# Covering a Greasy Strand Surface with Charged Edges: A Minibinder for a DUF1330 Protein

The target is a DUF1330 domain-containing protein from Pseudomonadota; DUF marks a domain of unknown function. The site poses a mixed problem. Neighbouring strands present leucine, valine and alanine side chains, which favor nonpolar partners, but glutamate and arginine sit among them and need charge or hydrogen bonding. A binder must bury the first group without stranding the second.

The complexes here are predicted structures, and the binding outcomes derive from scores computed on those interfaces; nothing was measured.

Target sequence: MVSAARIDAVPVCCIFDKGATSVNGPEVLVVVEVLEVRDQAAFDAYRAEARQQSSARGGMTLARESATFEGDAFGDLMVQRWPSEAIFRSWQESDEYRPLLERRRKAADLRLAVLPLS

Starting binder sequence: MRREAERLFSDIRDEDEVRAFLRGNGGNYLFRIFVIIFRRYRSARSRSRRRQLARILVALFRAIERES

Backbone model:
């Protein structure tokens, strides 16, 4: 039973490369849970740049919201739609994203879950 | 779409928690329900409950898209 922040799916063949991975597969939701923010300004800058990179690859970020109910605070939960897990994984492993990932890790702690849309 | 959300609410046993959540903001209430269900998904102990909650999360996401 998966209770971690991430569910890894079997890679599907990439449309640019017929090797071990593929971009075929169902659309996915990537749910990003913000556990802690150490540097809000750096995290905001990270998110703006990450949105630009992800949008270029077909990722779509939905609204995110912090909520408080009778004194209880909910952390930020960001939901993204991606054309496939393989496309999302390709971005996460890309040279373009690598320096941004390092900035993210300094600024905040996140946890991810991947849910197939089909 | 409204019927889809109502079916999801009927599966939740803590109606006071959901009602309070919706009263706290007049905006994107479906996303707030999504947050509640995701917390249950994260803490679910059985595979069948986790699968059920994942289906609810996908349904909520699609409803949120239609409202956007």
């Amino acid at each position: 039973m998966v209770s971690a922040a991430r569910i890894d799916a079997v890679p599907v063949c990439c449309i640019f490369d017929k090797g071990a991975t593929s971009v075929n597969g169902p659309e996915v939701l990537v749910v990003v849970e913000v556990l802690e923010v150490r540097d809000q300004a750096a995290f905001d800058a990270y998110r703006a740049e990450a949105r630009q990179q992800s949008s270029a690859r077909g990722g779509m970020t939905l609204a995110r919201e912090s909520a408080t109910f009778e004194g209880d605070a909910f952390g930020d939960l960001m939901v993204q739609r991606w054309p496939s897990e393989a496309i999302f994984r390709s971005w996460q492993e890309s040279d373009e994203y690598r320096p941004l990932l390092e900035r993210r890790r300094k600024a905040a702690d996140l946890r991810l879950a991947v849910l197939p849309l089909s | 779409m409204r019927r889809e959300a109502e079916r999801l609410f009927s599966d939740i046993r803590d109606e006071d928690e959901v009602r309070a959540f919706l009263r706290g903001n007049g905006g994107n209430y479906l996303f707030r329900i999504f947050v509640i269900i995701f917390r249950r998904y994260r803490s679910a102990r059985s595979r069948s409950r986790r699968r059920q909650l994942a289906r609810i999360l996908v349904a909520l996401f699609r409803a949120i898209e239609r409202e956007s």

The starting binder, a 68-residue minibinder, was the first reference. Its helix 3 laid Phe31, Phe34, Val35 and Phe38 over the strands, while helix 4 added Leu57, Val58 and Phe61. Each mutant below was compared with the reference of its moment.

## Mutant 1: F34V/R39S/Y41W

All three mutations lay on helix 3. Phe34 covered target Val31, Leu77 and Val79, Arg39 formed a salt bridge with target Glu33, and Tyr41 rested against target Leu115. With F34V/R39S/Y41W, the hold of the binder on the target was predicted to loosen greatly, so the reference stood. The model did not settle on a reliable placement, leaving no new contacts to interpret. Losing an aromatic ring and a positive charge together may have contributed, but the three effects cannot be separated.

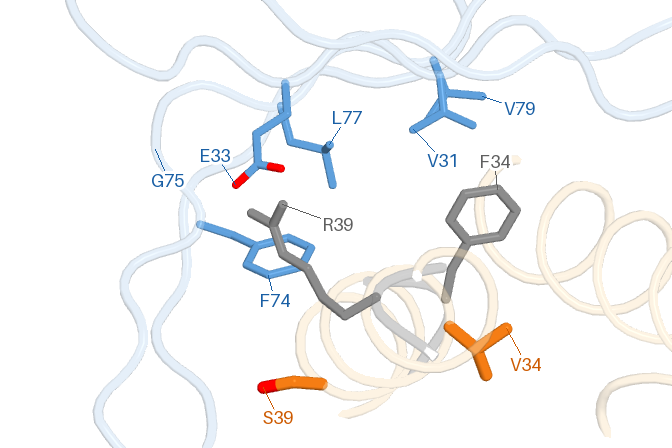
F34V and R39S near target Val31, Glu33, Phe74, Leu77 and Val79, with old side chains in gray, new ones in orange and target residues in blue. Dashes in these pictures mark polar contacts in a single prediction; a bond that most other predictions lack is treated as absent in the text.

## Mutant 2: F61Y

Phe61, on helix 4, touched target Leu29, Leu62, Val79, Arg81 and Leu117. If F61Y was made, the prediction ran, the binder would bind the target better; the mutation was carried forward. Tyr61 kept all these contacts except Leu117 and gained a hydrogen bond to Arg81, while the modelled pose shifted. Tyrosine probably suited the spot because it keeps the aromatic ring and adds a polar group beside a charged residue.

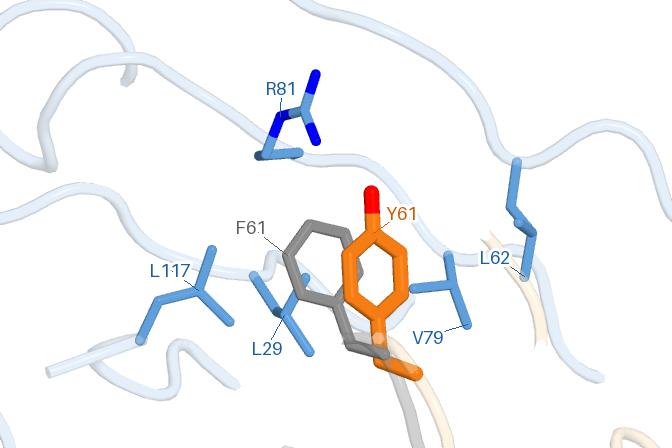
F61Y beside target Leu29, Leu62, Val79, Arg81 and Leu117.

## Mutant 3: F34Y/R42F/R47G

Phe34 still covered Val31, Leu77 and Val79 of the target. Arg42, on helix 3, paired with target Glu33 but also lay close to the like charge of Arg111. Arg47, on helix 4, had no lasting contact. In this binder, F34Y/R42F/R47G was predicted to reduce binding severely, and the reference was kept. Again the pose was unreliable. The loss of Arg42's charge opposite Glu33 is a plausible factor, though not an isolated one.

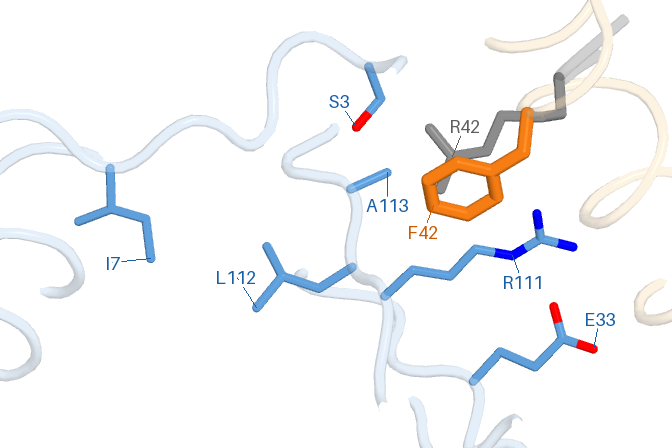
R42F near target Glu33, Arg111, Leu112 and Ala113.

## Mutant 4: R2S/F38Y/I64L

Arg2, on helix 1, made no steady contact. Phe38, on helix 3, lay over target Val31, Glu33, Leu77 and Ala113, and Ile64, on helix 4, met target Leu62. The predicted consequence of R2S/F38Y/I64L was weakened binding, so none of the three was adopted. Tyr38 retained every contact of Phe38, while Leu64 only grazed Leu62. The added hydroxyl may have been unwelcome in largely nonpolar surroundings, but the contacts do not settle which mutation mattered.

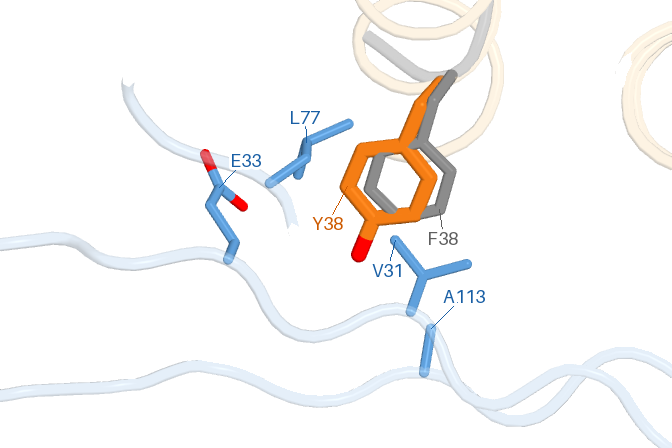
F38Y over target Val31, Glu33, Leu77 and Ala113.

## Mutant 5: F38Y/E65M

The same Phe38 was changed alongside Glu65, a helix 4 residue in a salt bridge with target Arg81. Following F38Y/E65M, the target was predicted to be bound far worse than by the reference, which remained in place. No dependable pose emerged. Methionine carries no charge to answer Arg81, a likely contribution that this pair cannot prove.

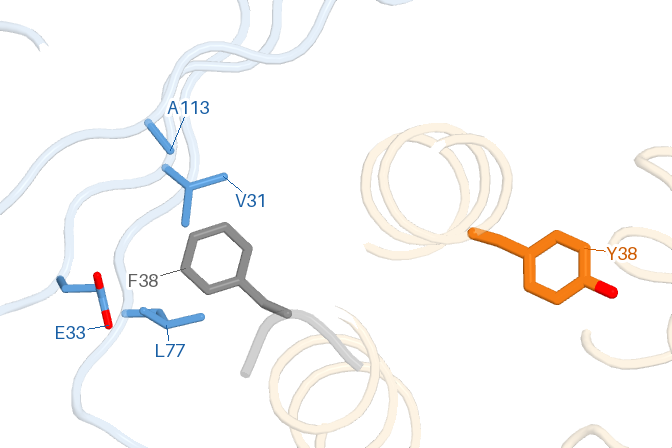
F38Y, laid onto the reference's pose, with target Val31, Glu33, Leu77 and Ala113.

## Mutant 6: L57R

Leu57, on helix 4, sat against target Leu115. What L57R did, basically, was reduce binding by a large margin, according to the prediction; the reference held. The arginine's position could not be modelled with confidence. The inference is simple: a charged side chain is a poor replacement for a nonpolar one facing leucine.

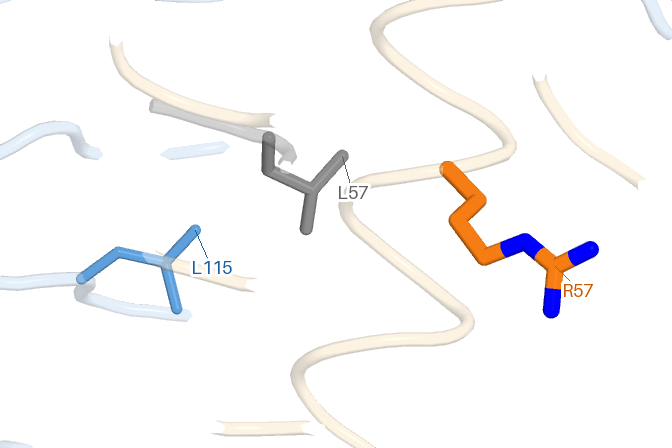
L57R, laid onto the reference's pose, near target Leu115.

## Mutant 7: R62K

Arg62, on helix 4, used its side chain to hydrogen-bond to the backbone of target Leu117. With R62K, the hold of the binder on the target was predicted to be essentially unchanged, and the reference was retained. Lys62 made only marginal contact with Leu117, and the hydrogen bond was gone. That bond therefore seems to have contributed little to the prediction; the positive charge was preserved.

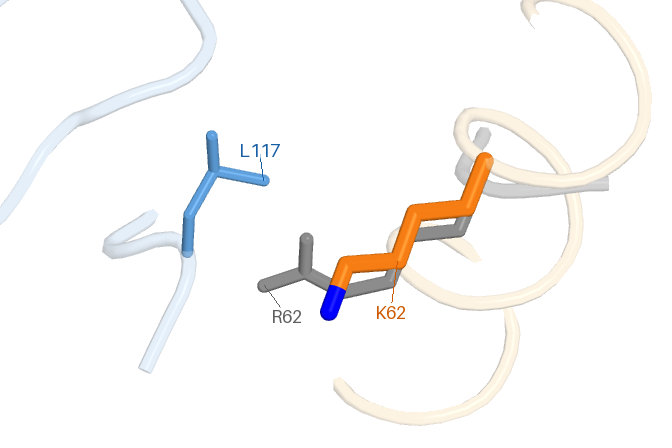
R62K near target Leu117.

## Mutant 8: E65F

Here Glu65, the partner of target Arg81, was replaced alone. If E65F was made, the binder was expected to bind the target far worse, so Glu65 stayed. The mutant had no trustworthy pose. Phenylalanine cannot supply the negative charge that paired with Arg81, which probably explains at least part of the loss.

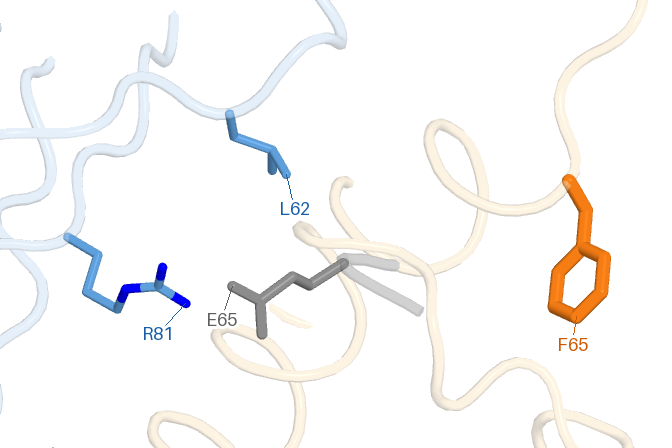
E65F, laid onto the reference's pose, near target Leu62 and Arg81.

## Mutant 9: L22A/A54R

Neither Leu22, on helix 2, nor Ala54, on helix 4, had a steady target contact. In this binder, L22A/A54R was predicted to boost binding, and both mutations entered the reference. Ala22 still touched nothing on the target, but Arg54 lay along Leu115 and hydrogen-bonded to the backbone of Pro116 and Ser118. Phe31 also gained Val79. The new arginine contacts offer a likely reason, although L22A was not tested separately.

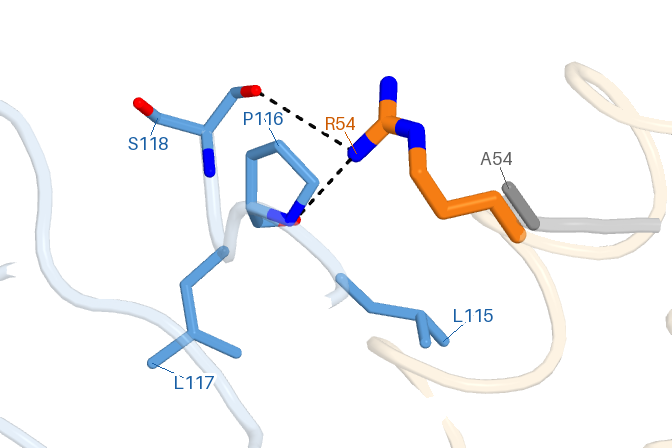
A54R near target Leu115, Pro116, Leu117 and Ser118.

## Mutant 10: V18I/L53A

Val18, on helix 2, and Leu53, on helix 4, were both without steady target contacts. The predicted consequence of V18I/L53A was preserved binding, about equal to the reference, which was not replaced. The new side chains also made no steady contact, in keeping with the small effect.

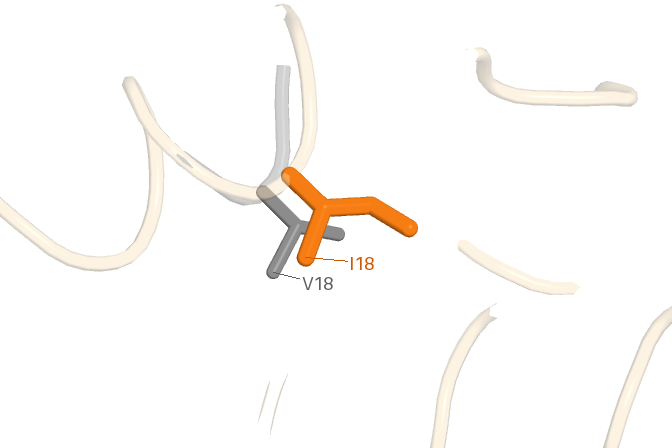
V18I, with no target residue close enough to be drawn.

## Mutant 11: M1P

Met1, in the loop at the start of the binder, did not touch the target. Following M1P, the target was predicted to be bound far worse than by the reference, so methionine remained. Pro1 made no contact either, yet the pose shifted: Asn28 lost a hydrogen bond to target Arg64, Phe31 lost contact with Arg64, and Ile36 lost Phe74. Why a change so far from the interface should do this is not explained by the contacts.

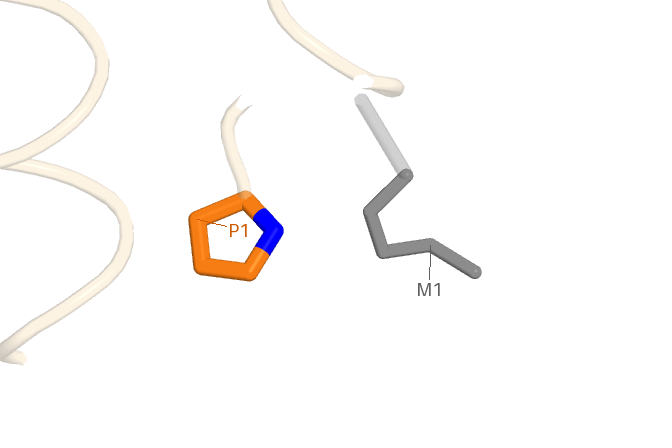
M1P, with the old binder laid onto the new pose and no target residue close enough to be drawn.

## Mutant 12: D11E/G26S/V58A

Asp11, on helix 1, and Gly26, in a loop, lacked target contacts; Val58, on helix 4, touched target Leu117. What D11E/G26S/V58A did, basically, was leave predicted binding about as it was, and the reference continued. Ala58 still reached Leu117. Phe34 gained Leu29, while Tyr61 lost its hydrogen bond to Arg81. Alanine is smaller but still nonpolar, which may be enough beside a leucine.

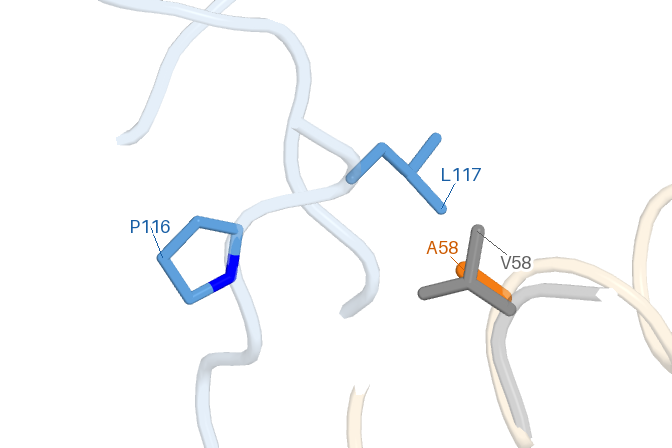
V58A near target Pro116 and Leu117.

## Mutant 13: M1P/I12G/L53A

Met1, Ile12 (also in a loop) and Leu53 all lacked steady contact with the target. With M1P/I12G/L53A, the binder's hold was predicted to loosen greatly, leaving the reference in place. No reliable pose was obtained, and the contacts cannot say which mutation was responsible.

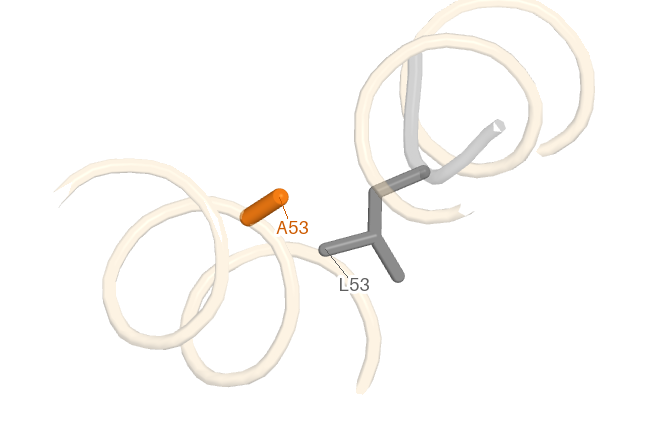
L53A, laid onto the reference's pose, with no target residue close enough to be drawn.

## Mutant 14: M1P/G26S/V58A

This mutant changed Met1 and Gly26, both away from the target, and Val58, which met Leu117. If M1P/G26S/V58A was made, the binder was predicted to bind about equally well; the reference was unchanged. Ala58 kept Leu117, Phe34 gained Leu29, and Ile36 lost Phe74. The effect of M1P thus appeared to depend on its companions, for reasons the contacts do not reveal.

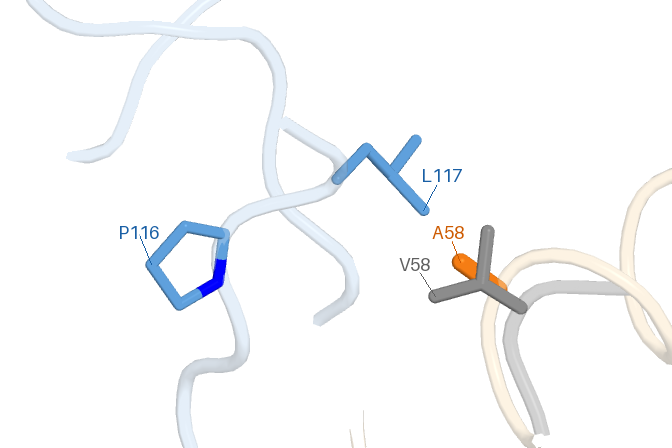
V58A, from the mutant with M1P and G26S, near target Pro116 and Leu117.

## Mutant 15: Y41I/R62E

Tyr41 lay against target Leu115, and Arg62 hydrogen-bonded to the backbone of Leu117. In this binder, Y41I/R62E was predicted to reduce binding sharply, and neither mutation was kept. Ile41 met target Ile15 and Phe16 instead, while Glu62 found no steady partner. Phe38 and Arg54 also picked up Ile15 and Phe16 respectively, Phe34 gained Leu29, Arg39 lost Phe74, and Tyr61 lost Val79 and Arg81. Reversing the charge at position 62 may have helped displace the interface, but Y41I is an equal suspect.

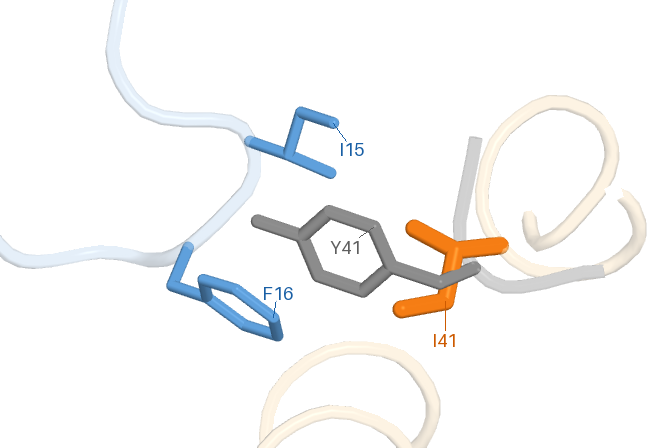
Y41I near target Ile15 and Phe16, with the old binder laid onto the new pose.

## Mutant 16: V35W/I36V/V58N

On helix 3, Val35 touched target Phe74 and Leu77, and Ile36 touched Phe74; on helix 4, Val58 met Leu117. The predicted consequence of V35W/I36V/V58N was strongly weakened binding, so the reference survived. Trp35 contacted Phe69 and Leu77, Val36 contacted Phe69, and Asn58 kept Leu117. Arg62 gained a hydrogen bond to the backbone of Ser118, but Phe31 and Asn28 lost Arg64, and Arg39 lost Phe74. Tryptophan's bulk may have disturbed the fit around Phe74, though the mutations were not separated.

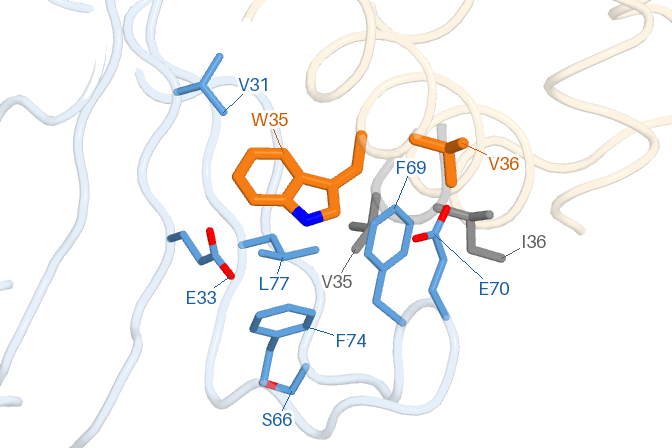
V35W and I36V near target Phe69, Phe74 and Leu77.

## Mutant 17: R2S/R32Y/F38L

Arg2 made only slight contact with target Glu70 and Asp72, Arg32 lay against Phe69, and Phe38 covered Val31, Glu33, Leu77 and Ala113. Following R2S/R32Y/F38L, the target was predicted to be bound far worse than by the reference, which stayed. The model gave no reliable pose. Leucine is nonpolar but lacks phenylalanine's ring, one possible factor among three changes.

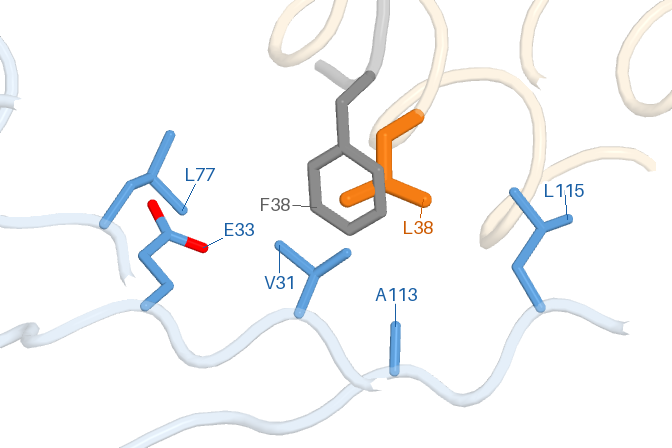
F38L near target Val31, Glu33, Leu77, Ala113 and Leu115.

## Mutant 18: V35T

Val35, in contact with target Phe74 and Leu77, was changed alone. What V35T did, basically, was leave predicted binding about as it was, and valine was retained. Thr35 kept Leu77 but lost Phe74, while Phe34 gained Leu29. Threonine is close to valine in size, which may be why the exchange was tolerated.

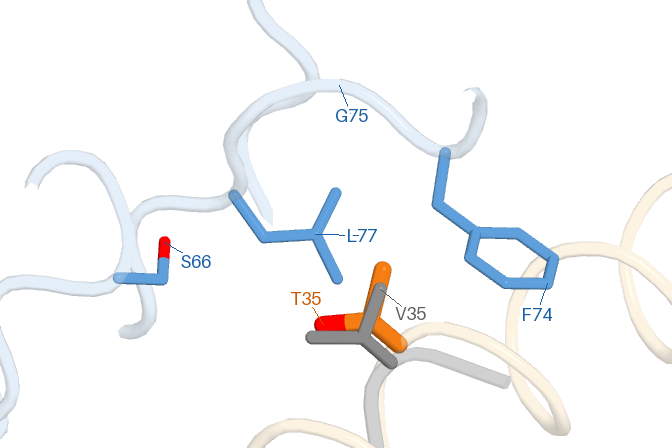
V35T near target Phe74, Gly75 and Leu77.

## Mutant 19: R51E/L53A/V58A

All three residues were on helix 4. Arg51 and Leu53 had no steady target contact, and Val58 touched Leu117. With R51E/L53A/V58A, the hold of the binder on the target was predicted to tighten, and all three mutations joined the reference. Glu51 and Ala53 remained without contacts, and Ala58 kept Leu117. Phe34 gained Leu29 and Arg54 gained Pro116, while Tyr61 lost its hydrogen bond to Arg81. The added contacts may have helped, but they do not show which mutation brought the gain.

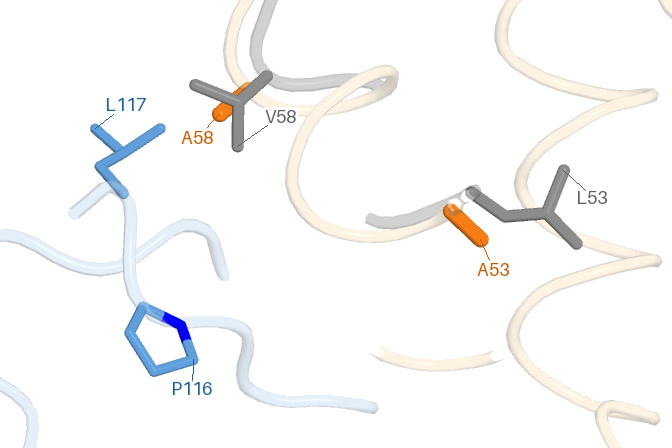
V58A and L53A near target Pro116 and Leu117.

## The Final Design

This last mutant was the overall best, predicted to bind far better than the starting binder. It carries F61Y, L22A, A54R, R51E, L53A and V58A.

Final binder sequence: MRREAERLFSDIRDEDEVRAFARGNGGNYLFRIFVIIFRRYRSARSRSRREQARRILAALYRAIERES

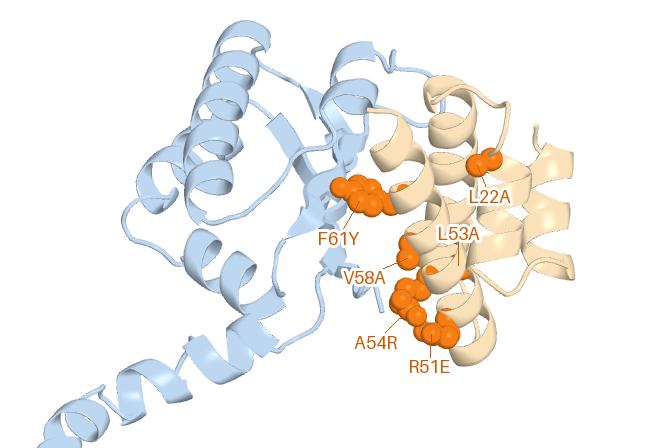
The whole final complex, with the target in pale blue, the binder in pale orange and the side chains that differ from the start as orange spheres.

## What This Target Wants from a Binder

The predictions favor a nonpolar helix 3 face over the target's strands. Phe34 and Phe38 cover Val31 and its neighbours, and no replacement tried at either position accompanied a gain, though each came with other mutations. Position 35 accepted threonine as well as valine; tryptophan appeared only in a much weaker combination. Tyr41, against Leu115, is best kept on present evidence, with the same caution.

On helix 4, position 57 calls for a nonpolar side chain against Leu115: arginine alone was predicted to be very costly. Position 58 needs only a small nonpolar group near Leu117. Tyrosine is favored at 61, although its hydrogen bond to Arg81 is absent from the final model, so the ring's contacts may matter more. Arginine at 54 can reach Leu115 and the backbone beyond it.

Charges should match their partners. Glu65 opposite Arg81 is the clearest case, since phenylalanine alone was predicted to be very damaging. Arg42 opposite Glu33 looks useful but was never tested alone. Position 62 tolerated lysine, whereas glutamate appeared only in a poor pair.

The predictions therefore advise against placing charge on the leucine-facing surface or removing it opposite Arg81. They also advise caution away from the interface: M1P alone was predicted to be harmful, yet it was neutral in other company.